# Tuning an antibody against a glutaredoxin family protein

The starting design is an antibody Fv, a pair of heavy and light variable domains, seated against a glutaredoxin family protein from Tessaracoccus. The target sequence may be just one domain of that protein.

Target: MAPAARVRLLTRSGCHLCEDAERIVQRTCQARGATYALVDVDSDEALKAEFSDHVPVLIIDDVVRSYWFVDEAALANWL

Starting design: VH: DVKLVESGGGLVKPGGSLKLSCAASGFTFKYSTMSWVRQTPEKRLEWVAIIFHNSNVKYYSDSVKGRFTISRDNAKNTLYLQMSSLKSEDTAMYYCTRIITTDGGQPVIDYWGQGTSVTVSS VL: DIQMTQSPASLSASVGETVTITCRASGNIYKFLAWYQQKQGKSPQLLVYNADTLDDGVPSRFSGSGSGTQYSLKINSLQPEDFGSYYCQHNYGLPFTFGGGTKLEIK

Co-folded model of the target and the binder:
């Protein structure tokens, strides 16, 4: 069975913190053999309503783990 | 209009506990990020804790971690700070704050309450 | 943790003068910097965000500038209501940290 991405990062275009978070997520997921997906928060009205002020949002296994700032050590521990 | 009104401050001995409250109105509290910031007698500002909307994601400064608990009751539009094991260095004016994300994606405190005073003294 | 070094700690100036307050961050904060004004006996109020953007209602005699690790707040043609304390704060990561403050007094 092909795995769905365990890690989702909700982002927005032009968001500096989102670029920082993606760099951390990309390298940590690569190191741990995990996959991730980027989700544009503005592409879905429900996501926009809940998360517009909180991007980037780190979601692992359908649980929100952090807002704005991704801690690399914490991310590695959740994977 | 945004209104944040803190209460629950007072004089307490070292090792004691105190619970601060912040009544919020004029905005959709349940979707808002809230924070506590304190101002010491030397007029230094120190961030204390952040709580995000209804996910219970919380962060604490190292100086209060393990001793303070931030919480919220969205039905009552109220933010709380439970303080335990209080030390003299916790003496400060405690401000309830709201954090928004600016157009540039920056989290920023855009509103401060009037503050409630906490004095930890023998 | 990123530390903010604010100078000067106090400043005396006359109405009509121009003053500059500076903040230096211990690492790059990419313009994730806010300035707050605190008048005597009041809580702080947002003045500038994103390093150089005035909050709504802030007079144009205030201006913020800077990038990287060096940031400034300039107040042109001081008015009596501008006296009080000023704080910078970075918001590029936790903990959020503030400068030590600048007390601006009338000369």
């Amino acid at each position: 069975m092909a795995p769905a991405a365990r890690v989702r990062l909700l982002t927005r275009s032009g968001c500096h913190l989102c670029e920082d978070a993606e760099r951390i997520v990309q390298r940590t997921c690569q190191a741990r053999g995990a996959t991730y997906a980027l989700v544009d928060v503005d592409s879905d009205e429900a996501l926009k309503a809940e998360f517009s002020d909180h991007v980037p949002v780190l979601i692992i296994d359908d649980v929100v783990r952090s807002y704005w700032f991704v801690d690399e050590a914490a991310l590695a521990n959740w994977l | 209009d945004v209104k944040l009104v803190e209460s629950g401050g007072g004089l307490v001995k070292p090792g004691g506990s105190l619970k601060l409250s912040c009544a919020a109105s004029g905005f959709t509290f349940k979707y808002s990020t809230m924070s506590w910031v304190r101002q010491t007698p030397e007029k230094r500002l120190e961030w204390v804790a952040i709580i995000f909307h209804n996910s219970n994601v919380k962060y604490y400064s190292d100086s209060v971690k393990g001793r303070f608990t931030i919480s919220r009751d969205n039905a009552k539009n109220t933010l709380y700070l439970q303080m335990s094991s209080l030390k003299s260095e916790d003496t400060a004016m405690y401000y309830c704050t709201r954090i928004i994300t600016t157009d540039g994606g920056q989290p920023v405190i855009d509103y401060w309450g009037q503050g409630t005073s906490v004095t930890v003294s023998s | 943790d990123i530390q903010m070094t604010q100078s000067p700690a106090s400043l005396s100036a006359s109405v009509g003068e121009t003053v500059t307050i500076t903040c230096r961050a211990s690492g790059n904060i990419y313009k994730f910097l806010a300035w707050y004004q605190q008048k005597q006996g009041k809580s702080p109020q947002l003045l500038v965000y994103n390093a150089d953007t005035l909050d709504d209602g802030v007079p144009s005699r205030f201006s913020g500038s800077g990038s990287g690790t060096q940031y400034s707040l300039k107040i042109n043609s001081l008015q009596p209501e501008d006296f009080g304390s000023y704080y910078c704060q970075h918001n590029y990561g936790l903990p959020f940290t503030f400068g030590g403050g600048t007390k601006l007094e009338i000369k």

Residues are numbered sequentially along each chain, without a standard antibody scheme. Every structure and effect described here comes from a computer model's assessment of the interface, not from measurement.

The heavy chain gathers around target Y67 and W68. Heavy-chain F52 touches both, V57 rests on Y67, and T33, I99 and P107 surround W68. Heavy-chain H53 hydrogen-bonds to target E50 and H54, as does T33 to H54, while heavy-chain T101 bonds to the backbone of target D53.

Light-chain Y30, F32 and Y92 cover the target helix bearing H16, L17 and D20, and light-chain L94 and F96 meet target F69. Each mutant is compared with the reference, the best design up to that point.

## 1. What does heavy-chain I50->F/F52->V/V57->A/I99->V do?

Prediction: This combination is predicted to impair binding.

All four original residues lie by target Y67 or W68, though heavy-chain I50 only grazes W68. Three side chains shrink and one grows, which may spoil the fit around these rings. The mutant has no reliable pose, and no single mutation can be blamed.

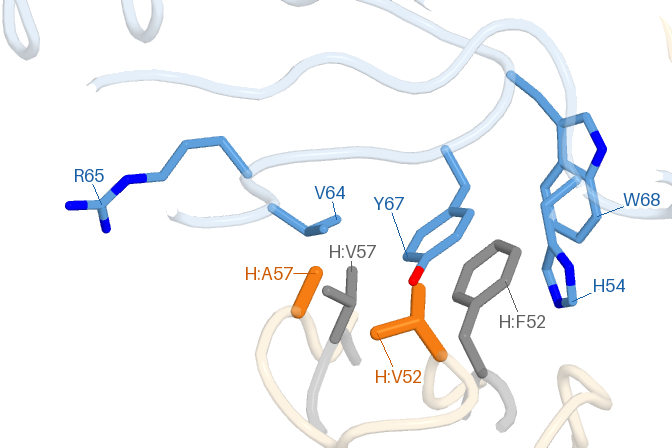
Heavy-chain F52->V/V57->A near target H54, Y67 and W68, with old side chains gray, new ones orange and target residues blue. Each close-up shows one of several predicted models, with close polar atoms joined by dashes; some don't hold up in repeat predictions, and the text doesn't count them.

## 2. How does heavy-chain Y31->F/S55->G with light-chain Y30->E/G93->K fare?

Prediction: Predicted affinity is far lower.

Light-chain Y30 lies against target H16 in the reference, while the other three positions make little or no contact. Losing that ring and adding two charges could be costly, but the model cannot place this mutant with confidence, so the cause stays open.

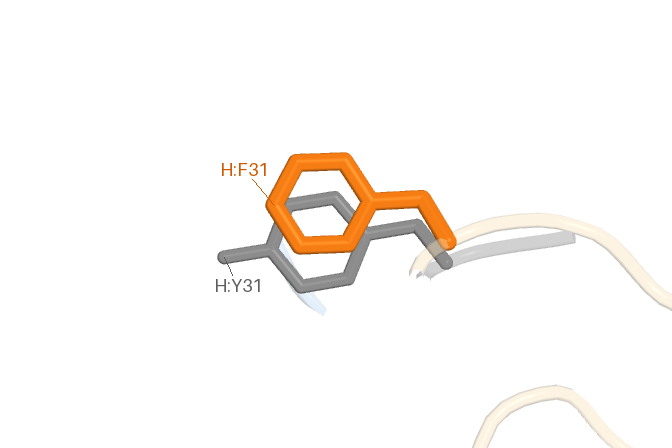
Heavy-chain Y31->F laid onto the reference pose, with no target residue near enough to draw.

## 3. What happens with heavy-chain G105->Y?

Prediction: The mutation is predicted to be highly advantageous.

This CDR-H3 glycine only brushes target L17. Tyrosine reaches the target loop carrying R12, G14 and C15 and settles against all three, so the gain probably comes from engaging a surface that glycine leaves unused. This mutant becomes the reference.

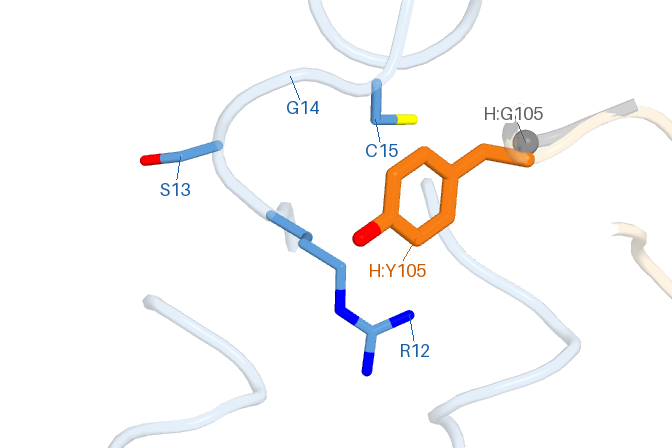
Heavy-chain G105->Y beside target R12, G14 and C15.

## 4. What is the effect of heavy-chain V57->I?

Prediction: Predicted binding is essentially unchanged.

Isoleucine in CDR-H2 keeps valine's contact with target Y67 and extends to R65, while light-chain Y92 gains a hydrogen bond to target H16. The extra carbon seems to fit, but the added contacts bring no clear benefit. Valine stays.

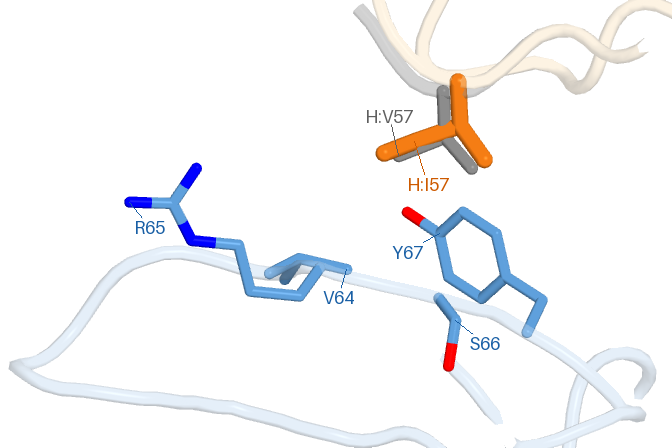
Heavy-chain V57->I beside target R65 and Y67.

## 5. How does light-chain F32->L compare?

Prediction: It is predicted to be severely damaging.

The CDR-L1 phenylalanine spans target H16 and L17, whereas leucine holds only L17. Heavy-chain P107 picks up target L17, but light-chain Y92 loses it, and heavy-chain Y105 leaves target G14. A flat ring appears to cover this helix in a way that a branched side chain cannot.

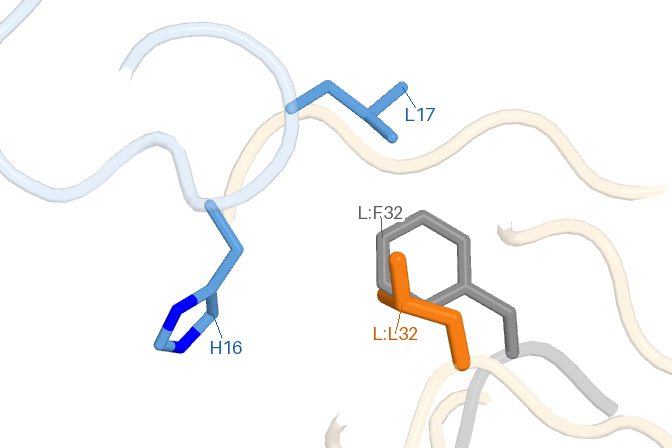
Light-chain F32->L beside target H16 and L17.

## 6. What follows from light-chain G93->Y?

Prediction: Predicted binding is sharply reduced.

Glycine in CDR-L3 scarcely meets target F69. Tyrosine leans on it, and heavy-chain V57 adds a contact with target S66. These gains do not explain the loss; perhaps a bulky residue strains the loop.

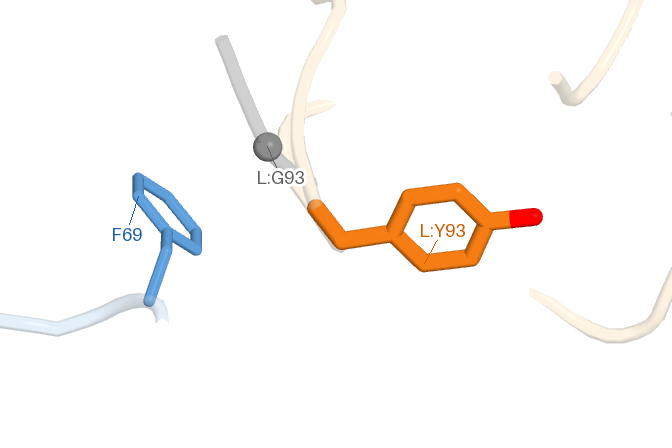
Light-chain G93->Y beside target F69.

## 7. What does light-chain F32->Q do?

Prediction: Predicted affinity is lower.

Polar, flexible glutamine only skims target H16 and L17, where phenylalanine sits firmly. Together with the leucine mutant, this suggests that the ring matters, although the contacts do not show why glutamine costs less than leucine.

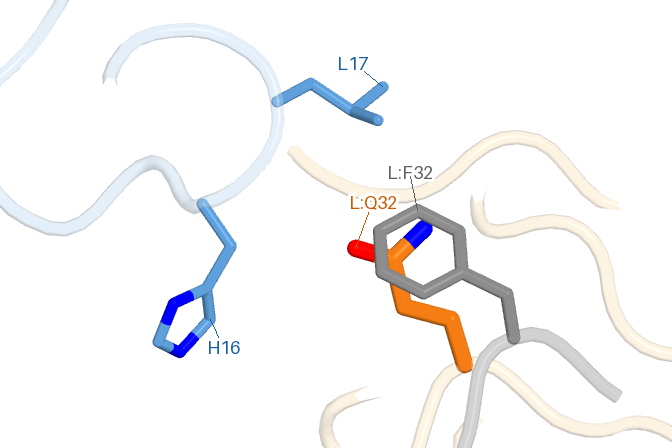
Light-chain F32->Q beside target H16 and L17.

## 8. How does heavy-chain Y31->K/Y105->N with light-chain G93->S/F96->W fare?

Prediction: This set is predicted to improve binding.

Heavy-chain N105 trades tyrosine's packing for hydrogen bonds to target R12 and the backbone of target S52, and also touches target V55. An amide suits such partners because it can both donate and accept hydrogen bonds. Light-chain W96 lies against target W68, where phenylalanine met F69.

Heavy-chain K31 has no lasting contact, and light-chain S93 only grazes target F69. Elsewhere, heavy-chain Y59 gains hydrogen bonds to the backbone of target Y67 and F69, and heavy-chain V57 reaches target S66. The credit cannot be divided, and all four mutations enter the reference.

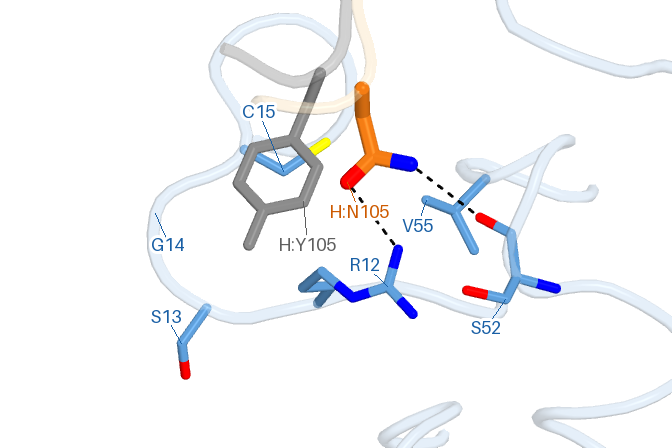
Heavy-chain Y105->N among target R12, S52 and V55.

## 9. What happens with heavy-chain N54->A?

Prediction: The mutation is predicted to impair binding greatly.

In the current reference, this CDR-H2 asparagine both touches target Y67 and hydrogen-bonds to it. Alanine keeps the contact but cannot make the bond, suggesting that Y67 benefits from a polar partner as well as nonpolar cover.

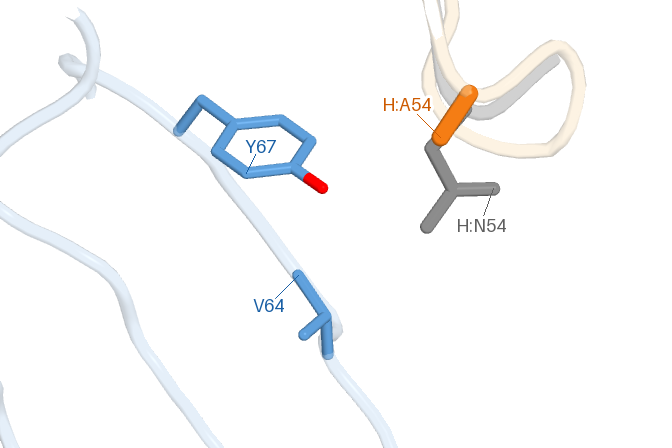
Heavy-chain N54->A near target V64 and Y67.

## 10. What is the effect of light-chain S93->N?

Prediction: Predicted binding is reduced.

Both residues make only glancing contact with target F69. Light-chain Y92 gains target H16, while heavy-chain N105 loses target V55. The local contacts explain little, but as with tyrosine, a larger residue here may unsettle the fit.

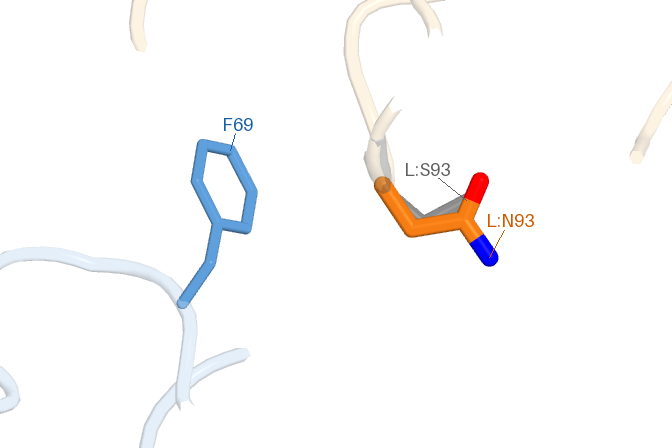
Light-chain S93->N beside target F69.

## 11. How does heavy-chain T33->V/V57->I with light-chain I29->T/S93->G compare?

Prediction: The combination is predicted to be damaging.

Heavy-chain V33 still meets target W68, and heavy-chain I57 adds target R65. Light-chain position 29 remains without a stable contact, while light-chain G93 brushes target L17 and F69. Heavy-chain F52 loses its contact with target H54. Isoleucine 57 was tolerated alone in an earlier reference, but the culprit here is unresolved.

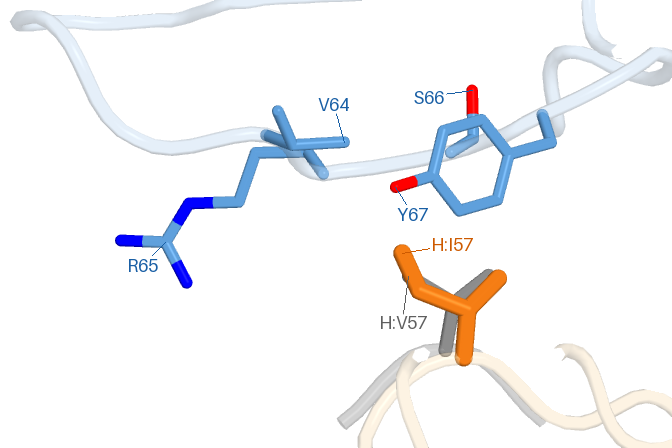
Heavy-chain V57->I along target R65, S66 and Y67.

## 12. What follows from heavy-chain Y59->F/T101->V with light-chain F32->Y/L94->D?

Prediction: Predicted affinity drops steeply.

Without a hydroxyl, heavy-chain F59 cannot bond to the backbone of target Y67 and F69. Light-chain D94 puts a charge against the nonpolar ring of target F69. Either could hurt, and heavy-chain N105 also loses target S52 and V55.

Heavy-chain V101 exchanges a backbone hydrogen bond to target D53 for contact with W68, and light-chain Y32 adds a bond to the backbone of target H16. The individual effects cannot be separated in this mutant.

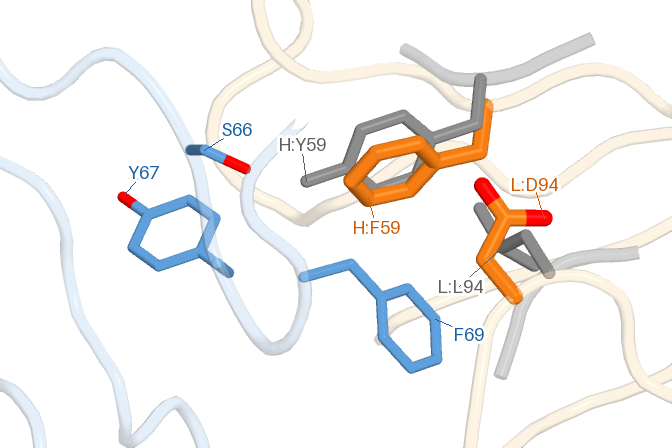
Heavy-chain Y59->F and light-chain L94->D near target S66, Y67 and F69.

## 13. What does heavy-chain V57->A do?

Prediction: Predicted binding is greatly reduced.

Valine rests on target S66 and Y67, but alanine only grazes R65 and S66. Heavy-chain F52 and H53 lose interactions with target H54, and heavy-chain Y59 loses its bond to target Y67. Valine's bulk seems to steady the whole CDR-H2 loop against the target.

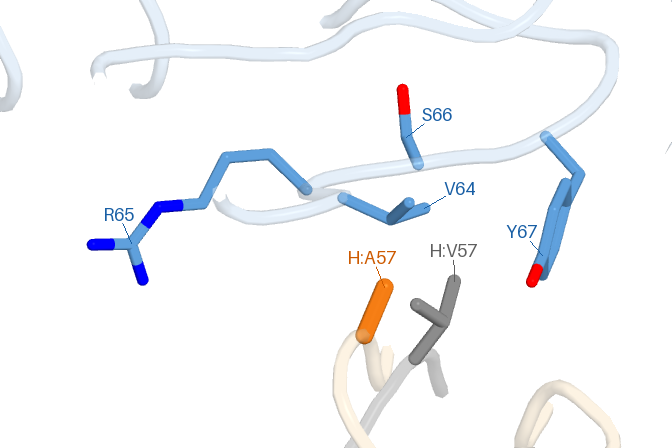
Heavy-chain V57->A along target R65, S66 and Y67.

## 14. What happens with heavy-chain P107->R?

Prediction: This mutation is predicted to be very damaging.

Proline stiffens CDR-H3 and sits against target W68. Arginine is long, flexible and charged, plausibly a poor match for this largely nonpolar spot. No dependable pose emerges, so its contacts are unknown.

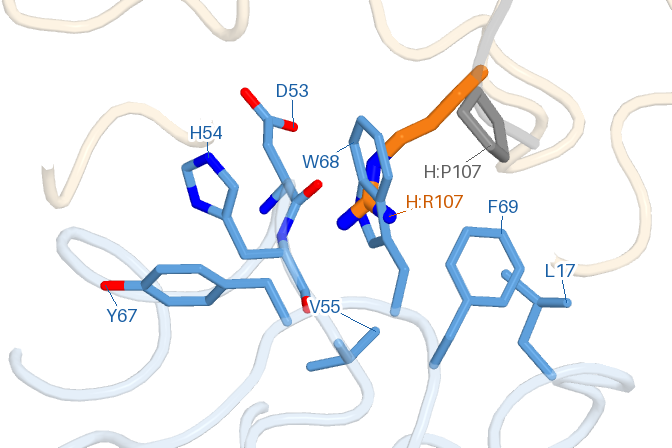
Heavy-chain P107->R laid onto the reference pose, near target L17, W68 and F69.

## 15. How does heavy-chain V57->M fare?

Prediction: Predicted affinity is much lower.

Methionine extends valine's footprint to the whole stretch from target V64 to Y67, yet heavy-chain F52 loses target H54. With alanine damaging and isoleucine tolerated, the position appears to favor a compact, beta-branched side chain over greater reach.

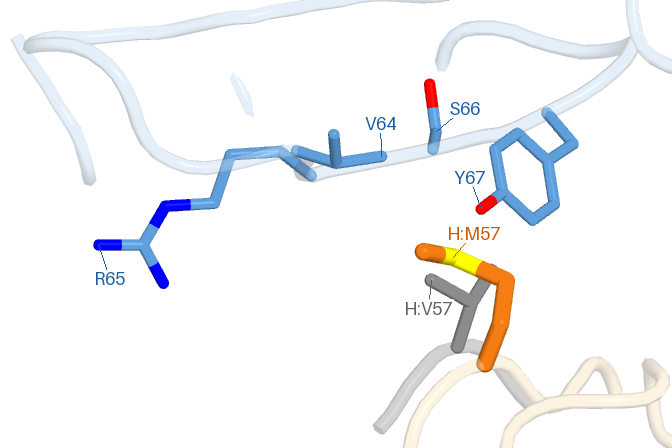
Heavy-chain V57->M along target V64, R65, S66 and Y67.

## 16. What is the effect of heavy-chain T101->V?

Prediction: The swap is predicted to be advantageous.

Replacing threonine's hydroxyl with a methyl group keeps this CDR-H3 residue against target D53, loses the bond to its backbone and adds contact with target W68. Heavy-chain N56 also touches and hydrogen-bonds to target Y67. Nonpolar cover for W68 may be worth more than the lost bond.

This becomes the reference, and it suggests that the damage in mutant 12 involved the other mutations.

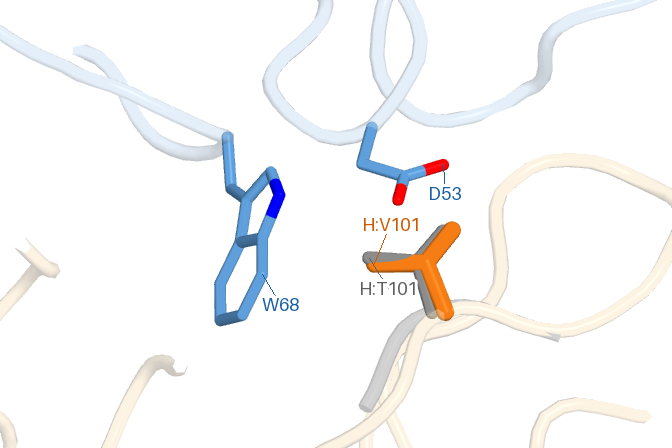
Heavy-chain T101->V beside target D53 and W68.

## 17. How does heavy-chain F52->S compare?

Prediction: Serine is predicted to impair binding severely.

The CDR-H2 phenylalanine bridges target H54, Y67 and W68, while serine reaches only Y67. Heavy-chain I99 loses target W68, and heavy-chain N54 replaces N56 as the hydrogen-bond partner of target Y67. The large ring probably holds this aromatic cluster together.

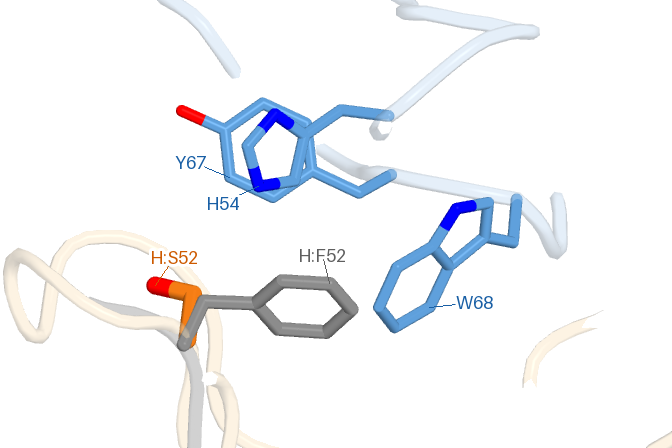
Heavy-chain F52->S among target H54, Y67 and W68.

## What this target wants from a binder

Mutant 16 is the best design overall, with a confidently modelled interface and predicted binding far better than the start. It carries heavy-chain Y31->K/T101->V/G105->N and light-chain G93->S/F96->W.

Final design: VH: DVKLVESGGGLVKPGGSLKLSCAASGFTFKKSTMSWVRQTPEKRLEWVAIIFHNSNVKYYSDSVKGRFTISRDNAKNTLYLQMSSLKSEDTAMYYCTRIIVTDGNQPVIDYWGQGTSVTVSS VL: DIQMTQSPASLSASVGETVTITCRASGNIYKFLAWYQQKQGKSPQLLVYNADTLDDGVPSRFSGSGSGTQYSLKINSLQPEDFGSYYCQHNYSLPWTFGGGTKLEIK

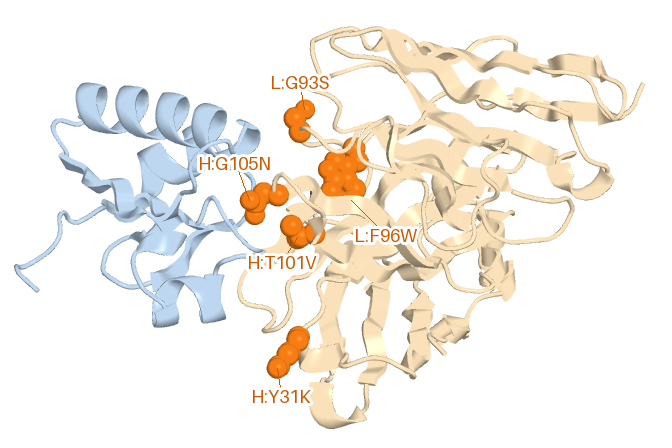
The final complex, with the target pale blue, the binder pale orange and side chains that differ from the start as orange spheres.

The predictions favor close, mostly nonpolar cover for target Y67, W68 and F69. That means an aromatic ring at heavy-chain 52, a compact beta-branched residue at heavy-chain 57, valine over threonine at heavy-chain 101 and proline over arginine at heavy-chain 107. Light-chain L94 and W96 complete the patch, though neither was tested alone. On the target's H16 and L17 helix, phenylalanine is favored at light-chain 32.

Polar groups appear useful where they have partners. Heavy-chain N54 and N56 bond to target Y67 in different models, heavy-chain Y59 to the nearby target backbone, and light-chain Y92 to target D20. Heavy-chain 105 does better reaching toward target R12, with tyrosine or, in the final combination, asparagine.

The predictions argue against enlarging light-chain 93 beyond serine, removing the rings at heavy-chain 52 or light-chain 32, and placing alanine at heavy-chain 54 or 57. Extra contact alone is a poor guide: methionine at heavy-chain 57 touches more of the target and is still predicted to bind much more weakly.